We began with an antibody Fv modelled against a DUF1876 domain-containing protein from Pseudonocardiaceae. It lay across a target helix and the neighboring strands, with the heavy chain on the helix and the light chain spanning both.

The target sequence: MARLAQWTMSVVLEENNGTTRARVRLGDDRGNHFDGIGLAHRGVDVARVPQVAGELAVARALTDLTEELLTAVAADIESVLGGPAFGSPSQSLAPLP

The starting design: VH: QVQLQESGPGLVKPSETLSLTCTVSGFSVTSYDLHWVRQAPGKGLEWLGVIRTSGSTNYNTPFTSRLTISVDTSKNQFSLKLSSVTAADTAVYYCARSLRTAFRHWGQGTLVTVSS VL: EIVLTQSPDFQSVTPKEKVTITCRASQSVELDLHWYQQKPDQSPKLLIKHVDAPHSGIPSRFSGSGSGTDFTLTINSLEAEDAATYYCQQGYSSIVTFGQGTKLEIK

In silico complex, binder last:
Amino acid sequence: MARLAQWTMSVVLEENNGTTRARVRLGDDRGNHFDGIGLAHRGVDVARVPQVAGELAVARALTDLTEELLTAVAADIESVLGGPAFGSPSQSLAPLP
Amino acid sequence: QVQLQESGPGLVKPSETLSLTCTVSGFSVTSYDLHWVRQAPGKGLEWLGVIRTSGSTNYNTPFTSRLTISVDTSKNQFSLKLSSVTAADTAVYYCARSLRTAFRHWGQGTLVTVSS
Amino acid sequence: EIVLTQSPDFQSVTPKEKVTITCRASQSVELDLHWYQQKPDQSPKLLIKHVDAPHSGIPSRFSGSGSGTDFTLTINSLEAEDAATYYCQQGYSSIVTFGQGTKLEIK
């Protein structure tokens, strides 16, 4: 029987004083979450159009979220490898290509 | 996994050049902005400069005439050279990687003492 | 140069108390303000990024708030392991700066 896990993702944009801030939150159904934050500054970034600022902020937030997840993956792998000794390893823990 | 490791001489004579290397693993030196930060004994953190993915550098104002940060892509390393050192340059030196201006990964730090 | 001024410089605190550390910027850094924890003989560790977003693995008792020039790090119920020096850092300017640090000790 396959286990089903449902994670949710929410995106909120806020604009203040020419800066668009995106928060992308990835959460499990237990209240744990990861936050990615992205900023786009009018007059510093390429576009003044609000749609482009929003897209750029969200793209940057997704990049930040990815870094948060990889940090968690690295910590979880270290925890498993540093735990009680186990017999033969069943599989490599190397990342897939 | 992402790791940064500083290396270099722990003792440098005054007026000479302090030279440190940061060896990175788990990522390419060309893919992230890479920084040097130092901390004098008992003091706070002082940012020295950055080398960006574009290859451009930016240095903290007091160091613009003395500091060089460079990358060696073949060895997956980046380095710091600080010329004309004095006792005031005695510090723990950290290399660090940033994403979106936050320093997420730091080396363990290496103490450099400037003394005769 | 953007100067970050933390308050207090030092605080001795009883476990379970709420601790508030402030960081004031000499000019607006908008939301490019981050907080770090440094224990003796260790590298700094990122706590809170972009004002109020916890870094992965950071205990929920740590939170951040603020915008522009005035920022706050809050530890809601201090644990003994939280004895450390705390720094704010801005990344808004091309010249990065840190606050001078706030040392917390346990009574």

All structures here were computed rather than measured, so every effect on binding is a prediction. Numbering runs sequentially along each chain, and antibody residues are marked heavy or light.

The target helix offered an acidic patch, where Glu67 formed a salt bridge with heavy Arg97, while Asp64 and Glu68 paired with heavy Arg104 and light Lys49. The target's strands offered the opposite charge, with Arg21 and Arg23 meeting light Asp52. Between these patches, light His50 and Ala53 rested on the target's hydrophobic Ile37.

## Design 1: Light 53 and 55

The opening mutations were light alanine 53 to phenylalanine and light histidine 55 to leucine. The alanine had touched target Ile37, and the histidine had hydrogen-bonded to target Glu68.

The design ranked far worse than the start, which remained the baseline. No reliable pose emerged, so crowding by the ring and loss of the hydrogen bond were only possible explanations.

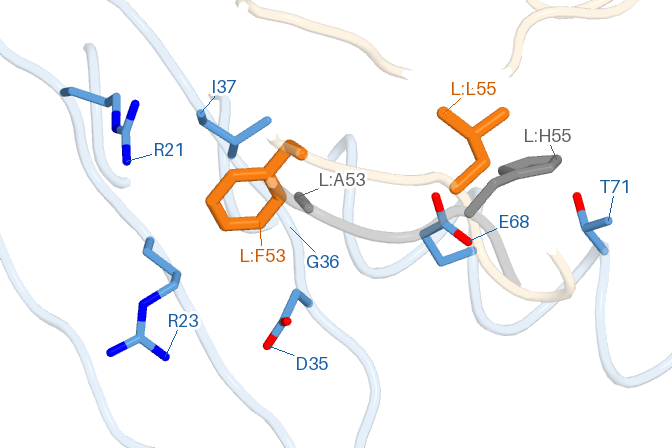
Light alanine 53 to phenylalanine and histidine 55 to leucine, with old side chains gray, new ones orange, and target residues including Ile37 and Glu68 blue. Here and below, any dashes link polar atoms that lie close in one sampled model; the discussion ignores those that don't recur across predictions.

## Design 2: Heavy 104 and light 54

Next came heavy arginine 104 to glutamine and light proline 54 to leucine. The arginine had paired with target Asp64 and Glu68, while the proline only grazed target Asp35 and Glu68.

The modelled interaction got stronger, and both mutations entered the baseline. Heavy Gln104 hydrogen-bonded to target Asp64, and light Leu54 stayed peripheral. Heavy Tyr32 and Leu99 gained packing against target Glu67 and Asp64, respectively. A closer fit on the helix may have outweighed the lost salt bridges, though either mutation could have been responsible.

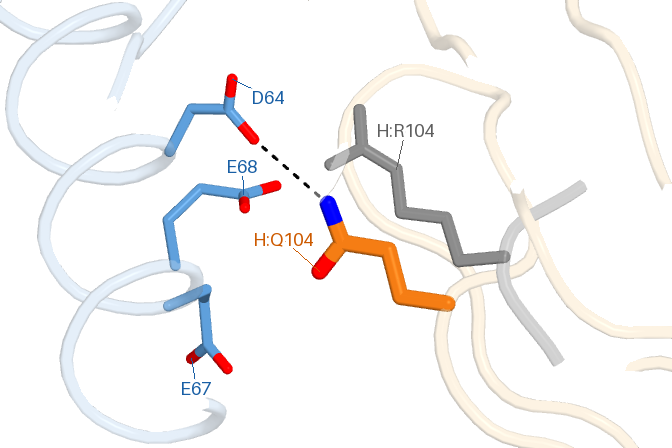
Heavy arginine 104 to glutamine, beside target Asp64, Glu67 and Glu68.

## Design 3: Light 31, 32 and 52

The light chain took leucine 31 to asparagine, aspartate 32 to serine and aspartate 52 to arginine. On the target, the leucine had leaned on Arg21, the first aspartate had brushed Leu39, and the second had paired with Arg21 and Arg23.

By the model, this design was far less likely to bind. It could not be placed with confidence, but an arginine facing the target's arginines plausibly turned attraction into repulsion.

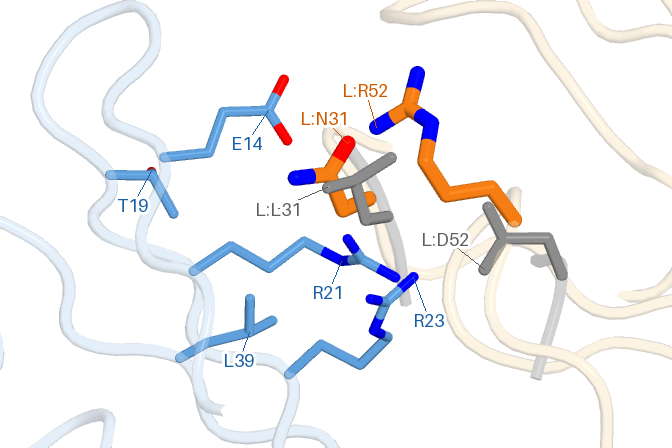
Light leucine 31 to asparagine and aspartate 52 to arginine, near target Glu14, Arg21 and Arg23.

## Design 4: Light 32 and 52

Here light aspartate 32 to glutamate accompanied light aspartate 52 to leucine. The former position had scarcely reached target Leu39, while the latter held the salt bridges to target Arg21 and Arg23.

The pair was computed to be highly unfavorable and gave no dependable pose. Since leucine is neutral, simply removing the acid at light 52 may have been costly, even without repulsion.

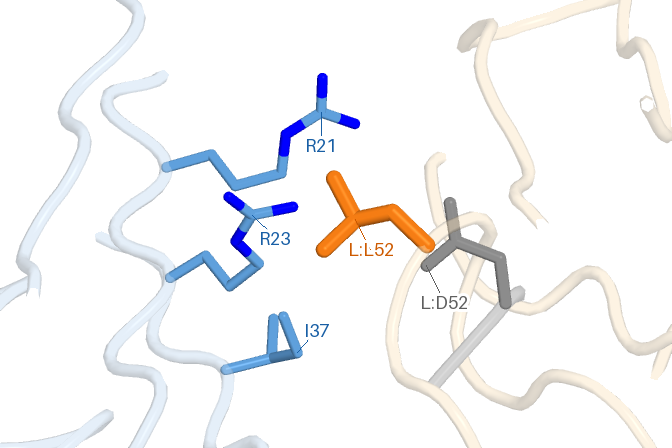
Light aspartate 52 to leucine, with target Arg21, Arg23 and Ile37.

## Design 5: Heavy 104 and light 50

This design combined heavy glutamine 104 to arginine with light histidine 50 to methionine. The glutamine had hydrogen-bonded to target Asp64. The histidine had touched target Ile37 and bonded through its own backbone to target Arg21.

It ranked about the same, so the baseline stood. Heavy Arg104 recovered its salt bridges, and light Met50 kept the histidine's contacts while reaching target Leu39. However, heavy Leu99 lost its packing against target Asp64. Gains and losses may have cancelled.

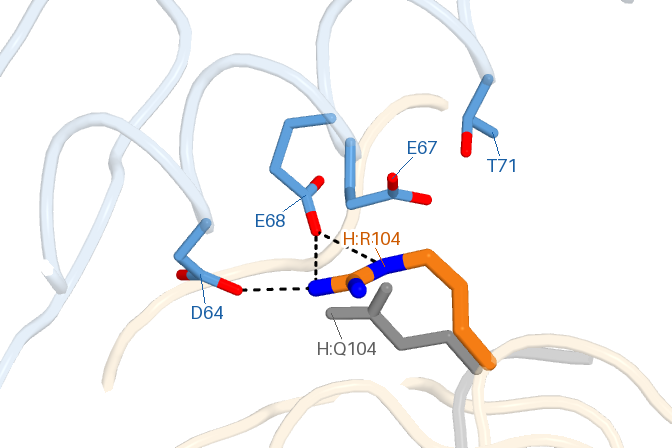
Heavy glutamine 104 to arginine, near target Asp64, Glu67, Glu68 and Thr71.

## Design 6: Light 49 and 55

The mutations were light lysine 49 to tyrosine and light histidine 55 to arginine. The lysine, a framework residue, had bridged target Asp64 and Glu68 and bonded to the backbone of target Asp35. The histidine had bonded to target Glu68.

The modelled interaction got much weaker, leaving the pose uncertain. A positive charge at light 55 apparently could not replace the well-placed lysine, although the arginine may also have done harm itself.

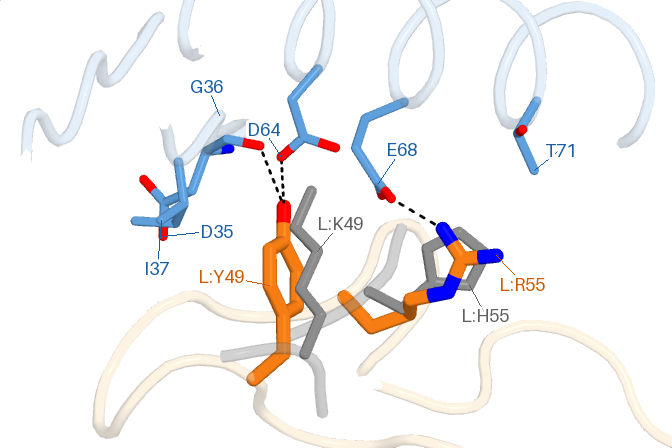
Light lysine 49 to tyrosine and histidine 55 to arginine, with target Asp35, Asp64 and Glu68.

## Design 7: Heavy 97 and light 52

Heavy arginine 97 to histidine came with light aspartate 52 to tryptophan. Both old residues had made salt bridges, the arginine to target Glu67 and the aspartate to target Arg21 and Arg23.

The result ranked far below the baseline. There was no trustworthy pose to inspect, but neither a short, mostly neutral histidine nor a bulky tryptophan would be expected to preserve those charge pairs.

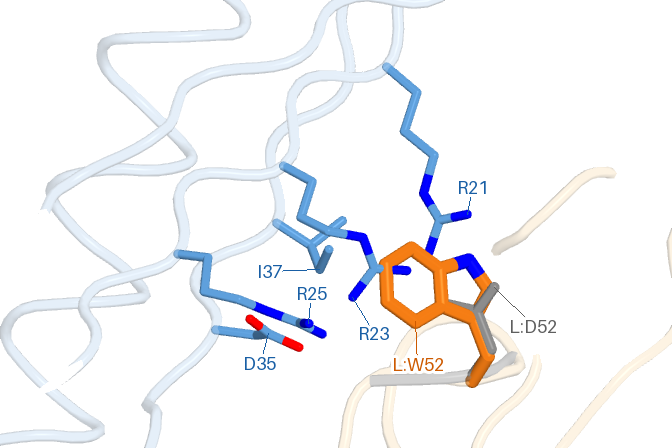
Light aspartate 52 to tryptophan, laid onto the earlier design's pose near target Arg21, Arg23 and Arg25.

## Design 8: Heavy 104 and light 32

This design made heavy glutamine 104 to tyrosine and light aspartate 32 to tyrosine together. The glutamine had bonded to target Asp64, and the aspartate had lightly touched target Leu39.

Binding became much less likely, by the model. The rings may have been too large for these sites, but without a credible pose, contacts could not explain the result.

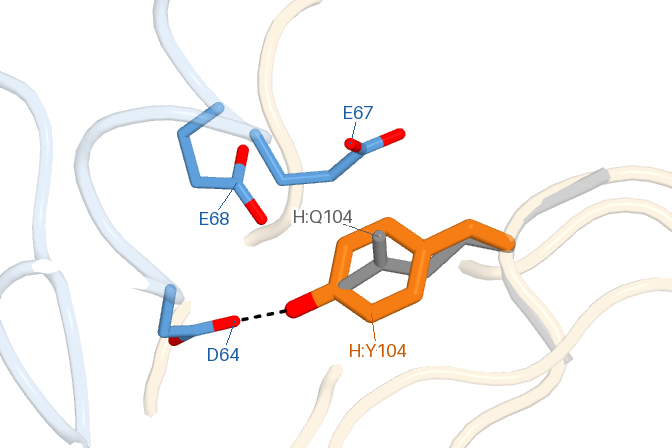
Heavy glutamine 104 to tyrosine, beside target Asp64, Glu67 and Glu68.

## Design 9: Light 31 and 56

Then came light leucine 31 to isoleucine and light serine 56 to tyrosine. The leucine had rested on target Arg21. The serine had nestled against target Phe34, Glu68 and Thr71, with backbone hydrogen bonding to that glutamate.

These mutations were computed to be strongly unfavorable, and the complex had no clear arrangement. Tyrosine in the serine's small space seemed the likelier cause, though the isoleucine was not tested alone.

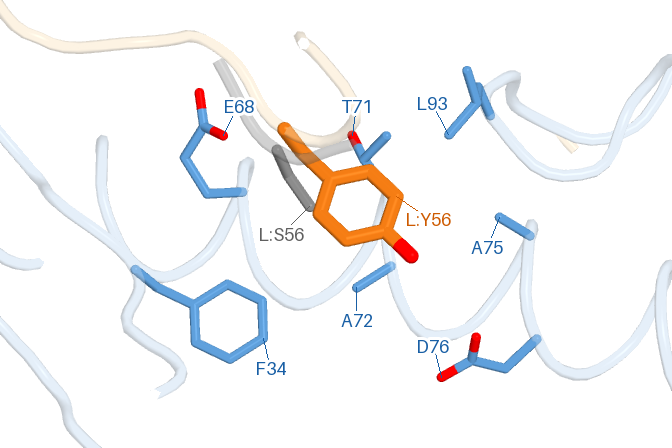
Light serine 56 to tyrosine, among target Phe34, Glu68, Thr71 and Ala72.

## Design 10: Heavy 100, light 31 and 96

The mutations were heavy arginine 100 to asparagine, light leucine 31 to glutamate and light valine 96 to serine. The arginine had pressed against the like-charged target Arg60, the leucine had touched target Arg21, and the valine had no lasting target contact.

The design ranked better and became the baseline, with all three mutations. Heavy Asn100 lay along target Ile37, Gly38 and Leu39, hydrogen-bonding to that strand's backbone. Light Glu31 formed a salt bridge with target Arg21, despite sitting near target Glu14, and light Ser96 remained uninvolved. Light Asp32 also paired with target Arg21, while light Asp52 kept only target Arg23. Relief of repulsion and the new polar contacts probably contributed, in unknown shares.

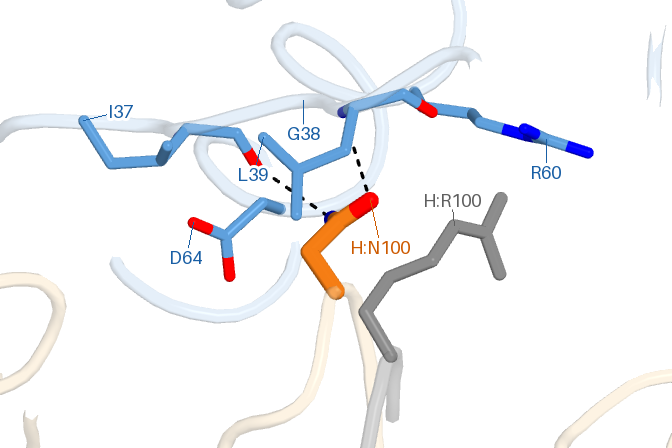
Heavy arginine 100 to asparagine, with target Ile37, Gly38, Leu39 and Arg60.

## Design 11: Heavy 99 and 100

The heavy chain took leucine 99 to serine and asparagine 100 to tryptophan. The leucine had packed against target Thr63 and Asp64, and the asparagine had bonded to the backbone of target Ile37 and Leu39.

The modelled interaction got far weaker. Heavy Ser99 hydrogen-bonded to target Asp64, while heavy Trp100 left the strand to lie against target Arg60 and bond to its backbone. These contacts were apparently a poor exchange for the leucine's packing and the asparagine's hold on the strand.

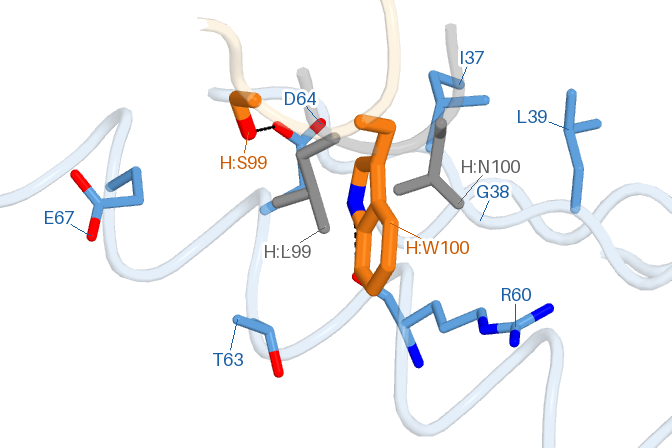
Heavy leucine 99 to serine and asparagine 100 to tryptophan, near target Leu39, Arg60, Thr63 and Asp64.

## Design 12: Light 49, 50 and 52

The light chain mutations were lysine 49 to valine, histidine 50 to isoleucine and aspartate 52 to tyrosine. On the target, the lysine had engaged Asp35, Asp64 and Glu68, the histidine Arg21 and Ile37, and the aspartate Arg23.

The model judged this design far less likely to bind and found no convincing placement. More hydrophobic side chains presumably left both of the target's charged patches short of partners.

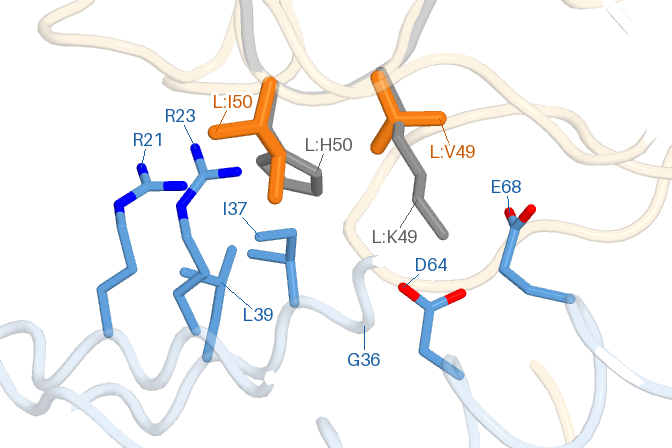
Light lysine 49 to valine and histidine 50 to isoleucine, laid onto the earlier design's pose near target Arg21, Ile37, Asp64 and Glu68.

## Design 13: Heavy 97 and light 31

Heavy arginine 97 to lysine was paired with light glutamate 31 to leucine. The old residues had formed salt bridges with target Glu67 and Arg21, respectively.

The combination was computed to be unfavorable. Heavy Lys97 kept its bridge, but light Leu31 merely rested on target Arg21, and heavy Asn100 lost its packing along the strand. This suggested that the glutamate had been useful, although the lysine could also have shifted the heavy loop.

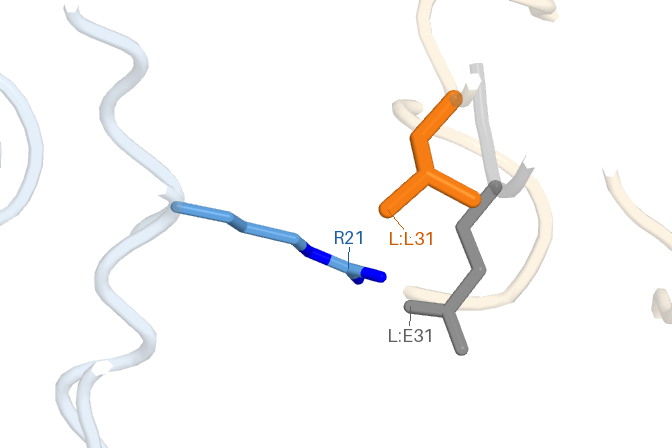
Light glutamate 31 to leucine, beside target Arg21.

## Design 14: Light 30 and 51

Next were light glutamate 30 to glutamine and light valine 51 to alanine. The glutamate had touched and hydrogen-bonded to target Asn16, while the valine had no consistent target contact.

By the model, the design was more likely to bind, and both mutations joined the baseline. Light Gln30 now bonded to the backbone of target Asn16, and light Ala51 stayed disengaged. Light Asp32 lost its salt bridge, and heavy Asn100 its packing against target Ile37, so contacts did not readily explain the gain. Removing a charge from an acidic loop near target Glu14 may have helped.

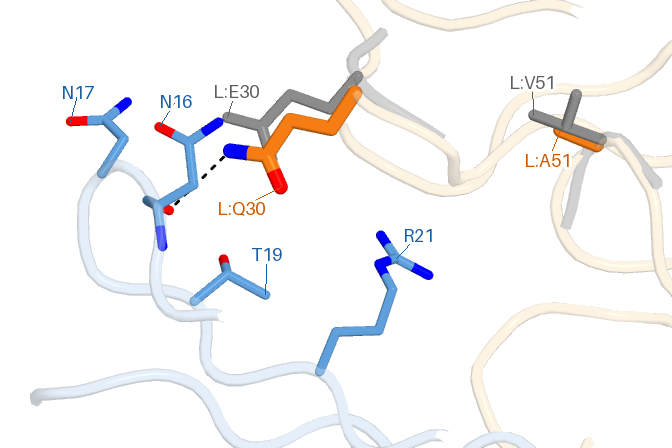
Light glutamate 30 to glutamine and valine 51 to alanine, with target Asn16, Asn17, Thr19 and Arg21.

## Design 15: Heavy 32, light 31 and 32

This design combined heavy tyrosine 32 to tryptophan, light glutamate 31 to aspartate and light aspartate 32 to glutamate. The tyrosine had hydrogen-bonded to target Glu67, the glutamate had paired with target Arg21, and the aspartate had skimmed target Arg21 and Leu39.

It ranked worse than the baseline. Heavy Trp32 lay against target Thr63 and Glu67 without the hydrogen bond, light Asp31 retained the salt bridge, and light Glu32 touched target Leu39. Losing the tyrosine hydroxyl was a plausible cost, as was changing the reach of the acids.

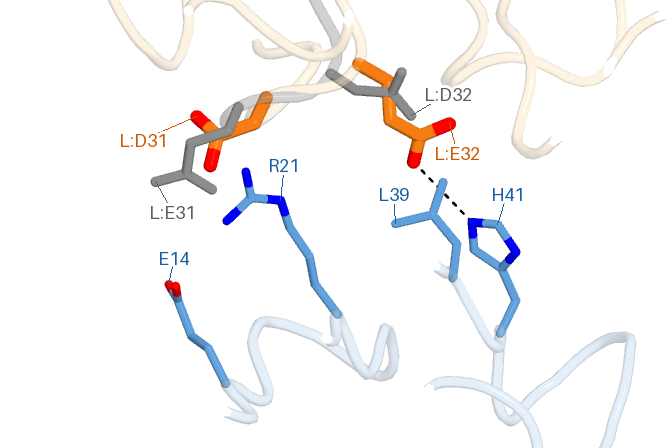
Light glutamate 31 to aspartate and aspartate 32 to glutamate, near target Glu14, Arg21 and Leu39.

## The interface as a whole

The best was design 14, which also carried the mutations of designs 2 and 10. It ranked far better than the start, although its interface was predicted with only moderate confidence.

Its sequence: VH: QVQLQESGPGLVKPSETLSLTCTVSGFSVTSYDLHWVRQAPGKGLEWLGVIRTSGSTNYNTPFTSRLTISVDTSKNQFSLKLSSVTAADTAVYYCARSLNTAFQHWGQGTLVTVSS VL: EIVLTQSPDFQSVTPKEKVTITCRASQSVQEDLHWYQQKPDQSPKLLIKHADALHSGIPSRFSGSGSGTDFTLTINSLEAEDAATYYCQQGYSSISTFGQGTKLEIK

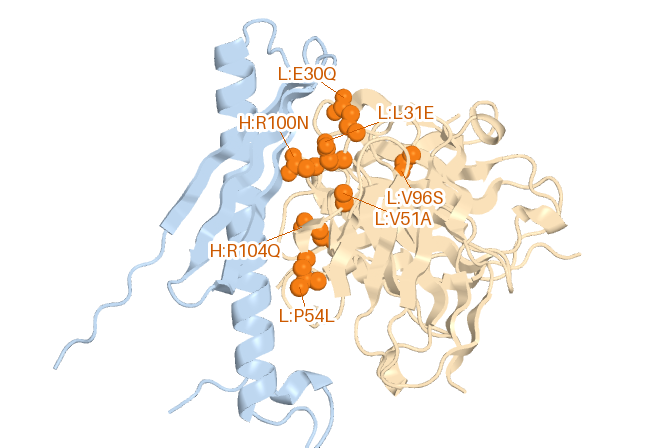
The whole final complex, with the target pale blue, the binder pale orange, and side chains that differ from the start as orange spheres.

Along the target's acidic helix, the predictions favored well-placed positive charges and hydrogen-bond donors. Heavy Arg97 and Tyr32 served target Glu67, light Lys49 bridged target Asp64 and Glu68, and light His55 and the small light Ser56 bonded to target Glu68. Heavy Leu99 supplied packing, and a neutral glutamine sufficed at heavy 104.

Along the strands, they favored acids at light 31 and 52, facing target Arg21 and Arg23. Neutral amides at heavy 100 and light 30 bonded to the target's backbone, while light His50 covered target Ile37 and Leu39.

Because mutations always came in groups, the lessons for single positions remained inferences. The predictions argued against removing the charges at light 49 and 52, setting a positive side chain against target Arg60, and putting large aromatic rings where small or polar residues already fitted.